Fitting a nanobody to a DUF7352 protein

A phenylalanine on one strand of our target, a DUF7352 domain-containing protein from Bacteroidota, meets both the CDR1 and CDR3 loops of the starting nanobody. All structures and binding changes here are computed predictions, not observations.

Target: MNTIHKFILPMKEESTITMPFGARIIKGENQEGFVAIWAIINTAAPSVDRHFRLYKTGQEIKETPEKLVFIGRADIHVGMDIGMHIFELI

Starting nanobody: QVQLQESGGGLVQAGSSLRLACAATGSTSNILRMGWYRQAPGKQRGMVAIILDDGSTYYADSVKGRFTISRDNAKNTVYLQMNSLKPEDTATYYCHAVKLIYSPGESDLKKYWGQGTQVTVSS

Predicted structure:
């Protein structure tokens, strides 16, 4: 069955998230001071690891930019706003 | 399940210092944020200080320069060092934690609160 699921990213530059194979990421947004991503998933698909990068404005990007797929930008609310840029590493 | 236990509250004179501690017990893996909130009678609970899993800290404007949050990862404990206390700091102080929860093919956040510890600052 195809549906939309949510995945929380830890507040750190690099993270690996287990997701259903073939998940199609559709949005990234603030939830409770963390980045949440939503994806169209198939509930019968096997799990795979996907790799993400979070960068603040002005932060050095050590990855080759061509390997980064932009997901979105979110203002992360932790008592102040932090502009966070959300990428998947391919 | 996470349990949060505060300690270190009390009655002190203005200008004094206190150190609050909050120990997290139970299923403490994947706690991504801990912090302190406070509530005075007739007021809403407000953020005082938080510390994130990357070590970043954030403070309410009213406590900047006077309060310091720190974490001892080995003990799953966060501390709030409160210096130069004012009568306006009088409140119940609550420990707060946010944990990452996994379900099949998704994840979410779960919030936990301590029971609170009273801090009273007399003039």
């Amino acid at each position: 069955m195809n549906t939309i699921h949510k995945f929380i990213l830890p507040m750190k530059e690099e993270s690996t998230i287990t997701m259903p194979f073939g998940a199609r990421i559709i949005k990234g947004e603030n939830q409770e001071g963390f980045v949440a991503i939503w994806a169209i998933i198939n509930t019968a698909a096997p799990s795979v690891d996907r790799h993400f990068r979070l960068y603040k404005t002005g932060q050095e990007i050590k990855e080759t930019p061509e390997k980064l797929v932009f997901i979105g930008r979110a203002d992360i609310h932790v008592g102040m706003d932090i502009g966070m840029h959300i990428f998947e590493l391919i | 399940q996470v349990q949060l236990q505060e300690s270190g509250g009390g009655l002190v004179q203005a200008g004094s210092s206190l150190r609050l501690a909050c120990a997290a017990t139970g299923s403490t893996s994947n706690i991504l944020r801990m912090g302190w909130y406070r509530q005075a009678p007739g007021k809403q609970r407000g953020m005082v200080a938080i510390i994130l899993d990357d070590g970043s800290t954030y403070y309410a404007d009213s406590v900047k320069g006077r309060f310091t949050i720190s974490r001892d990862n080995a003990k799953n404990t966060v501390y709030l060092q409160m210096n130069s206390l004012k009568p306006e700091d009088t409140a119940t102080y609550y420990c707060h934690a946010v944990k990452l929860i996994y379900s099949p093919g998704e994840s979410d956040l779960k919030k936990y609160w301590g029971q609170g510890t009273q801090v009273t600052v007399s003039s």

Numbering runs sequentially along each chain, without an antibody scheme. Every substitution is in the nanobody, and each candidate is compared with the parent sequence, the best design so far.

Problem: Tighter or looser binding after Val98→Leu?

Solution: Tighter, by prediction. In CDR3, valine touches target Phe34, while the longer leucine also reaches target Glu32, probably filling the space better. Binder Arg33 gains a salt bridge to that glutamate, though some packing elsewhere is lost. Leu98 carries forward.

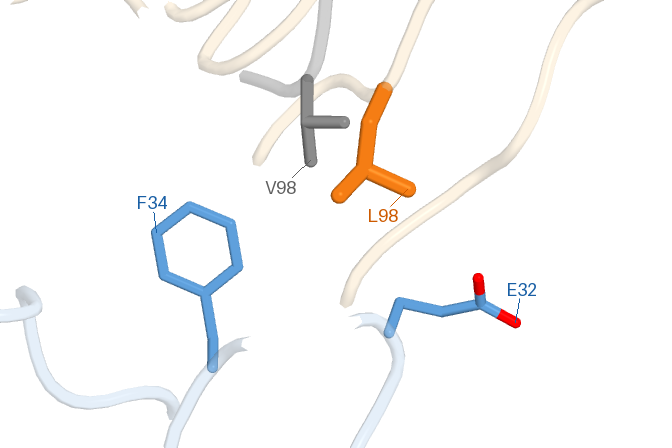
Val98→Leu beside target Glu32 and Phe34, with the old side chain gray, the new one orange and target residues blue. Only one of the repeated predictions is pictured each time, with dashes for its possible hydrogen bonds; a bond that most other predictions lack is treated as absent in the text.

Problem: Would Pro104→Thr/Asp108→Ser/Lys111→Gly tighten or loosen the grip?

Solution: Loosen it greatly, with no reliable complex predicted. In the parent sequence, Asp108 pairs with target Lys6 and Lys111 with target Glu32. Removing these complementary charges is a plausible cause.

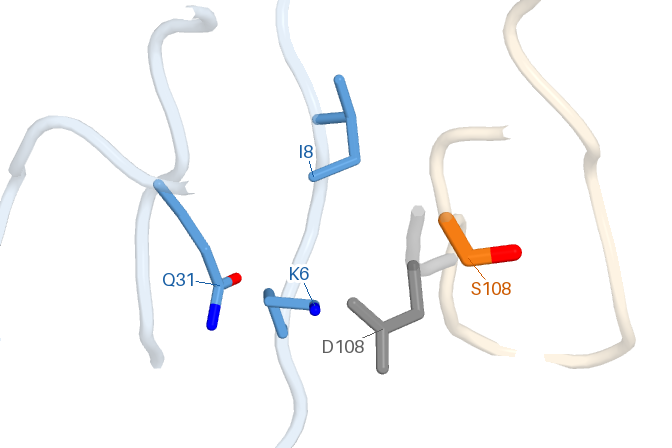
Asp108→Ser with target Lys6, Ile8 and Gln31.

Problem: Does Pro104→Tyr bind better or worse than the parent sequence?

Solution: Worse; predicted binding drops. Either ring only grazes target His5, and binder Glu106 even gains a hydrogen bond, so the contacts do not explain the decline.

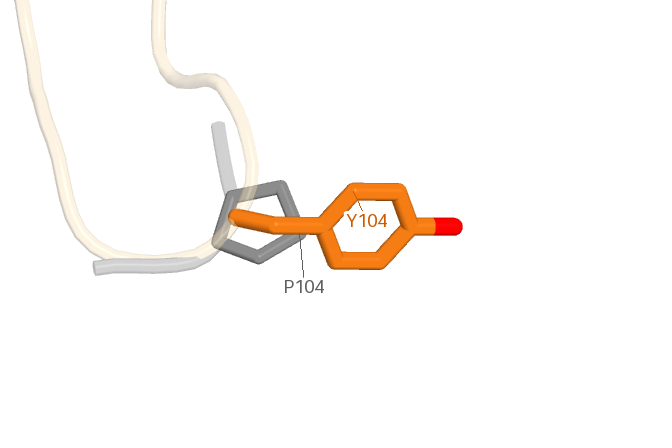
Pro104→Tyr, with no target residue near enough to show.

Problem: Is Leu98→Asn/Leu100→Ala/Ser107→Thr a better binder?

Solution: No, it is predicted to be far poorer. The nanobody shifts, and its Asn98 and Arg33 lose their hold on target Glu32. Ala100 still touches target Ile8, but Thr107 lacks serine's hydrogen bond to that residue's backbone. Less hydrophobic bulk and a disturbed loop may both contribute.

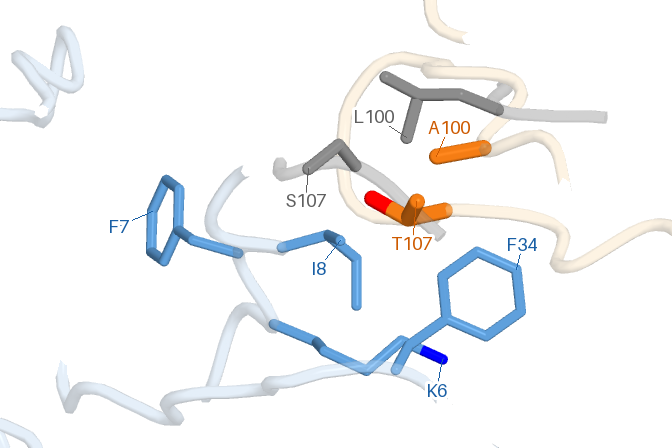
Leu100→Ala/Ser107→Thr with target Lys6, Phe7, Ile8 and Phe34.

Problem: Tighter or looser after Leu32→Gly/Pro104→Tyr/Lys111→Ser?

Solution: Much looser, as modelled. Glycine gives up most of leucine's contact with target Phe34, and binder positions 33 and 111 lose their salt bridges to target Glu32. A new hydrogen bond from Tyr104 to the backbone of target Ala45 apparently cannot compensate.

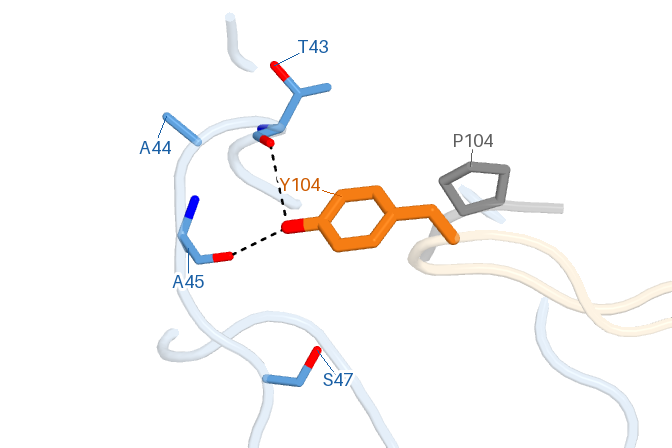
Pro104→Tyr with target Thr43, Ala44, Ala45 and Ser47.

Problem: Would Ser107→Tyr strengthen or weaken the hold?

Solution: Weaken it sharply, and the prediction finds no convincing placement. Serine lies close along a target strand, hydrogen bonding to the backbone of Lys6 and Ile8. A bulky ring probably cannot fit there.

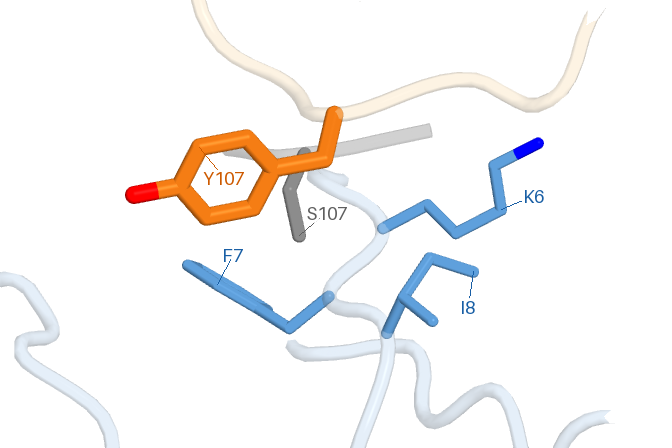
Ser107→Tyr with target Lys6, Phe7 and Ile8.

Problem: If we order Asp108→Thr, should we expect better or worse binding?

Solution: Far worse, and the computed complex is uncertain. Aspartate forms a salt bridge with target Lys6 and a hydrogen bond with target Gln31. Neutral, branched threonine cannot pair charges, so this lone substitution suggests that the carboxylate matters.

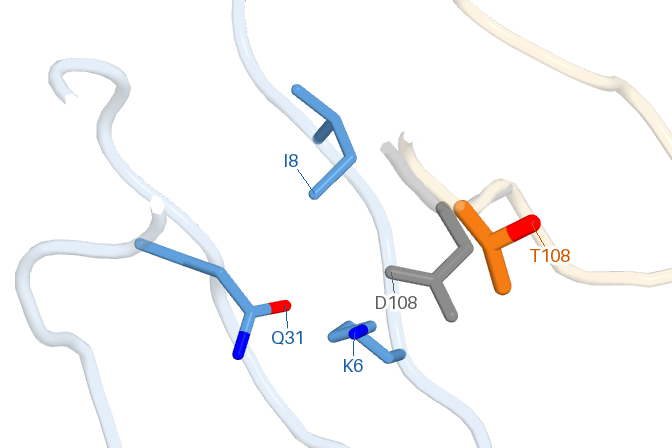
Asp108→Thr with target Lys6, Ile8 and Gln31.

Problem: Does Leu32→Lys/Leu98→Ile/Leu109→Met improve on the parent sequence?

Solution: No, predicted binding is far poorer, with no trustworthy structure to inspect. The original leucines all rest against target Phe34. Adding charge and changing shapes around that ring may spoil a hydrophobic fit, though no single substitution can be blamed.

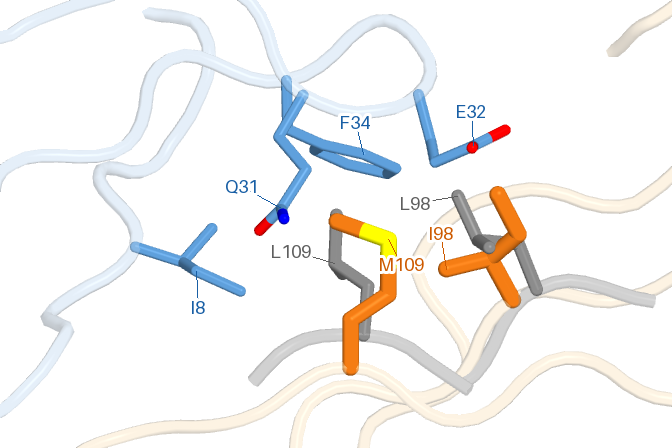
Leu98→Ile/Leu109→Met with target Ile8, Gln31, Glu32 and Phe34.

Problem: Tighter or looser with Leu52→Tyr/Pro104→Tyr/Glu106→Gln?

Solution: Tighter, by prediction. In CDR2, Leu52 makes no lasting contact, whereas tyrosine reaches target Met11, Phe34 and Val78 and hydrogen bonds to the backbone of target Gly33. Gln106 adds a bond to the backbone of target Lys6, while Tyr104 stays peripheral. The contributions are not separated here, and all three carry forward.

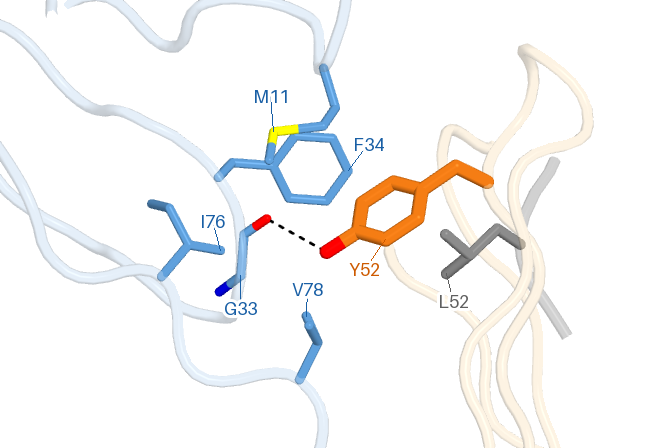
Leu52→Tyr with target Met11, Gly33, Phe34 and Val78.

Problem: Would Tyr52→Phe tighten or loosen the grip?

Solution: Loosen it greatly, as computed. The ring still meets target Phe34 and Val78, but the hydrogen bond to target Gly33 and contact with target Met11 disappear. Only the hydroxyl is removed, suggesting that it anchors the ring.

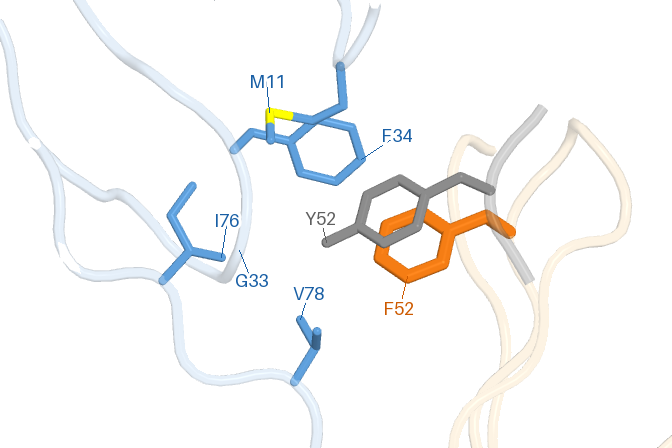
Tyr52→Phe with target Met11, Gly33, Phe34 and Val78.

Problem: Does Leu32→Trp/Leu98→Tyr/Gln106→Asn bind better or worse?

Solution: Worse; expected binding falls. Tryptophan spreads onto target Ile8, Leu9 and Pro10, tyrosine hydrogen bonds to target Glu32, and asparagine keeps glutamine's contacts. However, binder Arg33 loses its bond to that glutamate's backbone, and binder Tyr52 leaves target Val78. The larger rings may displace their neighbors.

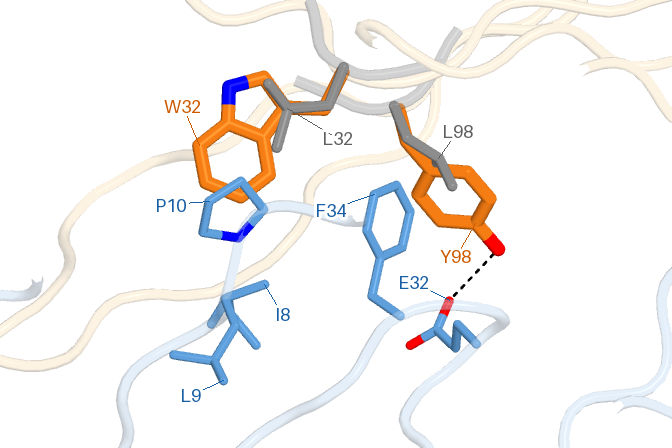
Leu32→Trp/Leu98→Tyr with target Ile8, Leu9, Pro10, Glu32 and Phe34.

Problem: Is Leu98→Phe/Lys99→Ser/Ser103→Thr a better binder?

Solution: Yes, it is predicted to be better. Phenylalanine keeps leucine's partners, target Glu32 and Phe34, perhaps covering them more fully. Binder Tyr58 picks up target Met80, and binder Leu109 regains target Gln31. Positions 99 and 103 have no stable contact before or after, but could act indirectly. This candidate becomes the parent sequence.

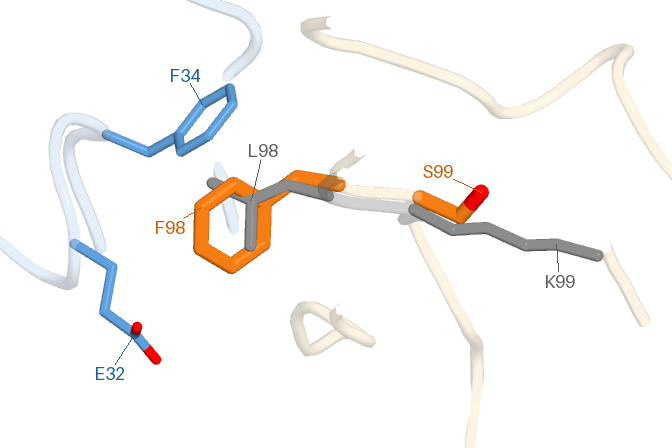
Leu98→Phe/Lys99→Ser with target Glu32 and Phe34.

Problem: Tighter or looser after Tyr52→Arg/Tyr58→Glu/Asp108→Tyr?

Solution: Far looser in the prediction, which settles on no clear arrangement. Charges replace the rings that cover target Met11, Phe34, Val78, Met80 and Ile82, probably a poor match for this greasy surface. The acidic partner of target Lys6 goes too.

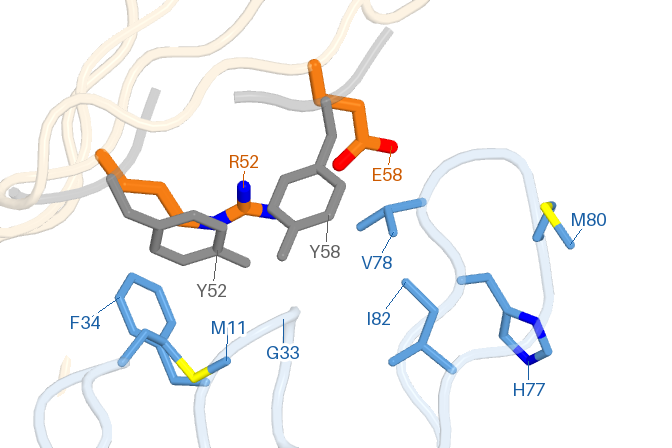
Tyr52→Arg/Tyr58→Glu with target Met11, Phe34, Val78, Met80 and Ile82.

Problem: Would Tyr58→Phe/Tyr104→Arg/Leu109→Phe strengthen or weaken the hold?

Solution: Weaken it greatly, as modelled. Phe58 keeps its packing but lacks the hydroxyl that bonds to target Lys56. Phe109 extends to target Glu32 and may crowd binder Asp108, which loses its bond to target Gln31. Position 104 still only brushes target His5.

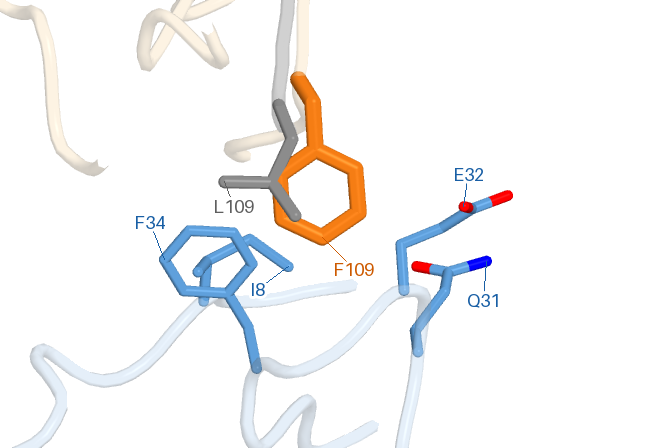
Leu109→Phe with target Ile8, Gln31, Glu32 and Phe34.

Problem: Should we expect better or worse binding from Leu32→Ala/Arg33→Thr/Tyr104→Leu?

Solution: Worse; predicted binding drops steeply. Both smaller CDR1 residues still touch target Phe34, presumably covering less of it, and threonine loses arginine's hydrogen bond to the backbone of target Glu32. Leu104 finds no regular partner.

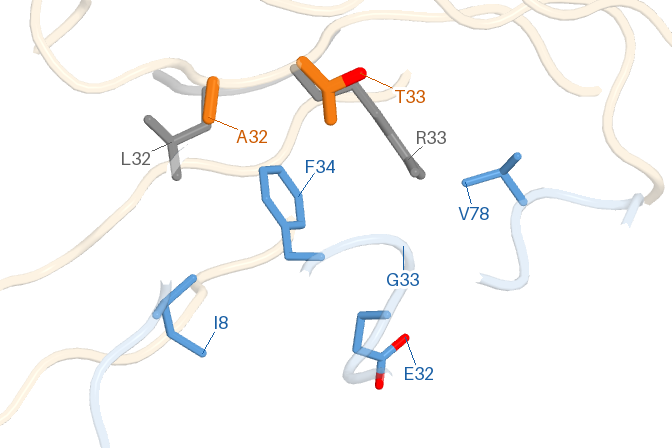
Leu32→Ala/Arg33→Thr with target Ile8, Glu32, Gly33, Phe34 and Val78.

Problem: Does Tyr52→Phe/Gly105→Met/Gln106→Lys make a better binder?

Solution: No, a poorer one by prediction. Positions 52 and 106 lose their bonds to the target backbone at Gly33 and Lys6. Met105 adds a backbone hydrogen bond to target His5 and touches target Pro20 and Ser47, seemingly too little to offset those losses.

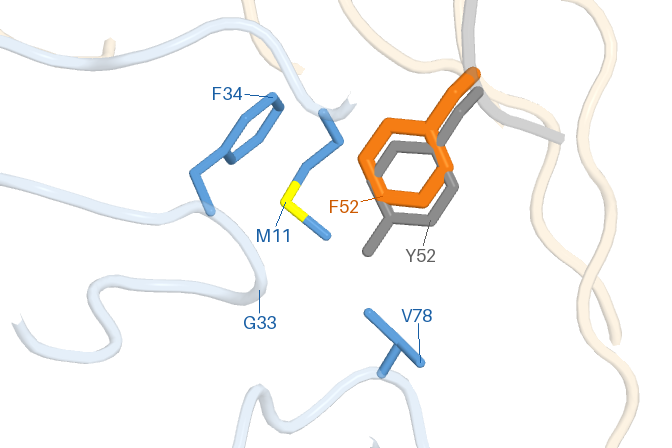
Tyr52→Phe with target Met11, Gly33, Phe34 and Val78.

The best design overall carries Leu52→Tyr/Val98→Phe/Lys99→Ser/Ser103→Thr/Pro104→Tyr/Glu106→Gln. It is predicted to bind far better than the starting nanobody, through a confidently modelled interface.

Final nanobody: QVQLQESGGGLVQAGSSLRLACAATGSTSNILRMGWYRQAPGKQRGMVAIIYDDGSTYYADSVKGRFTISRDNAKNTVYLQMNSLKPEDTATYYCHAFSLIYTYGQSDLKKYWGQGTQVTVSS

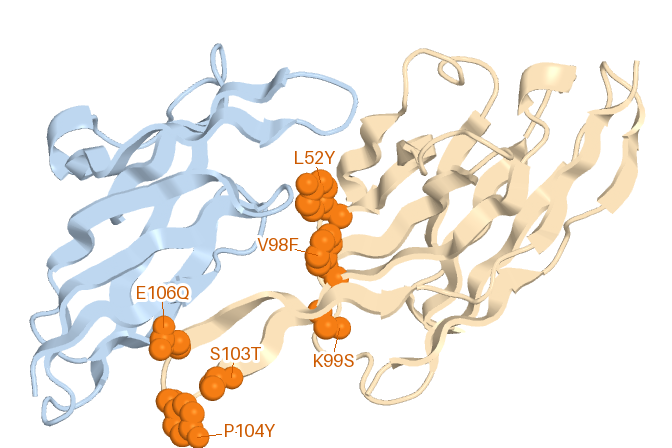
The final complex, with the target pale blue, the nanobody pale orange and side chains changed from the start as orange spheres.

The predictions favor a hydrophobic collar around target Phe34, built from binder Leu32, Phe98 and Leu109, with Leu100 against target Ile8. They favor tyrosine at binder positions 52 and 58, where rings cover nonpolar surface and hydroxyls reach target Gly33 and Lys56. Only the hydroxyl at 52 is tested alone.

On the polar side, they favor a small Ser107 along the target strand, with Gln106 beside it, an acidic Asp108 facing target Lys6, and Arg33 and Lys111 engaging target Glu32. They argue against bulk at 107, loss of the charge at 108 and loss of the hydroxyl at 52. More tentatively, since these changes come in combinations, they also discourage shrinking or charging the binder's hydrophobic contacts, or enlarging positions 32 and 109.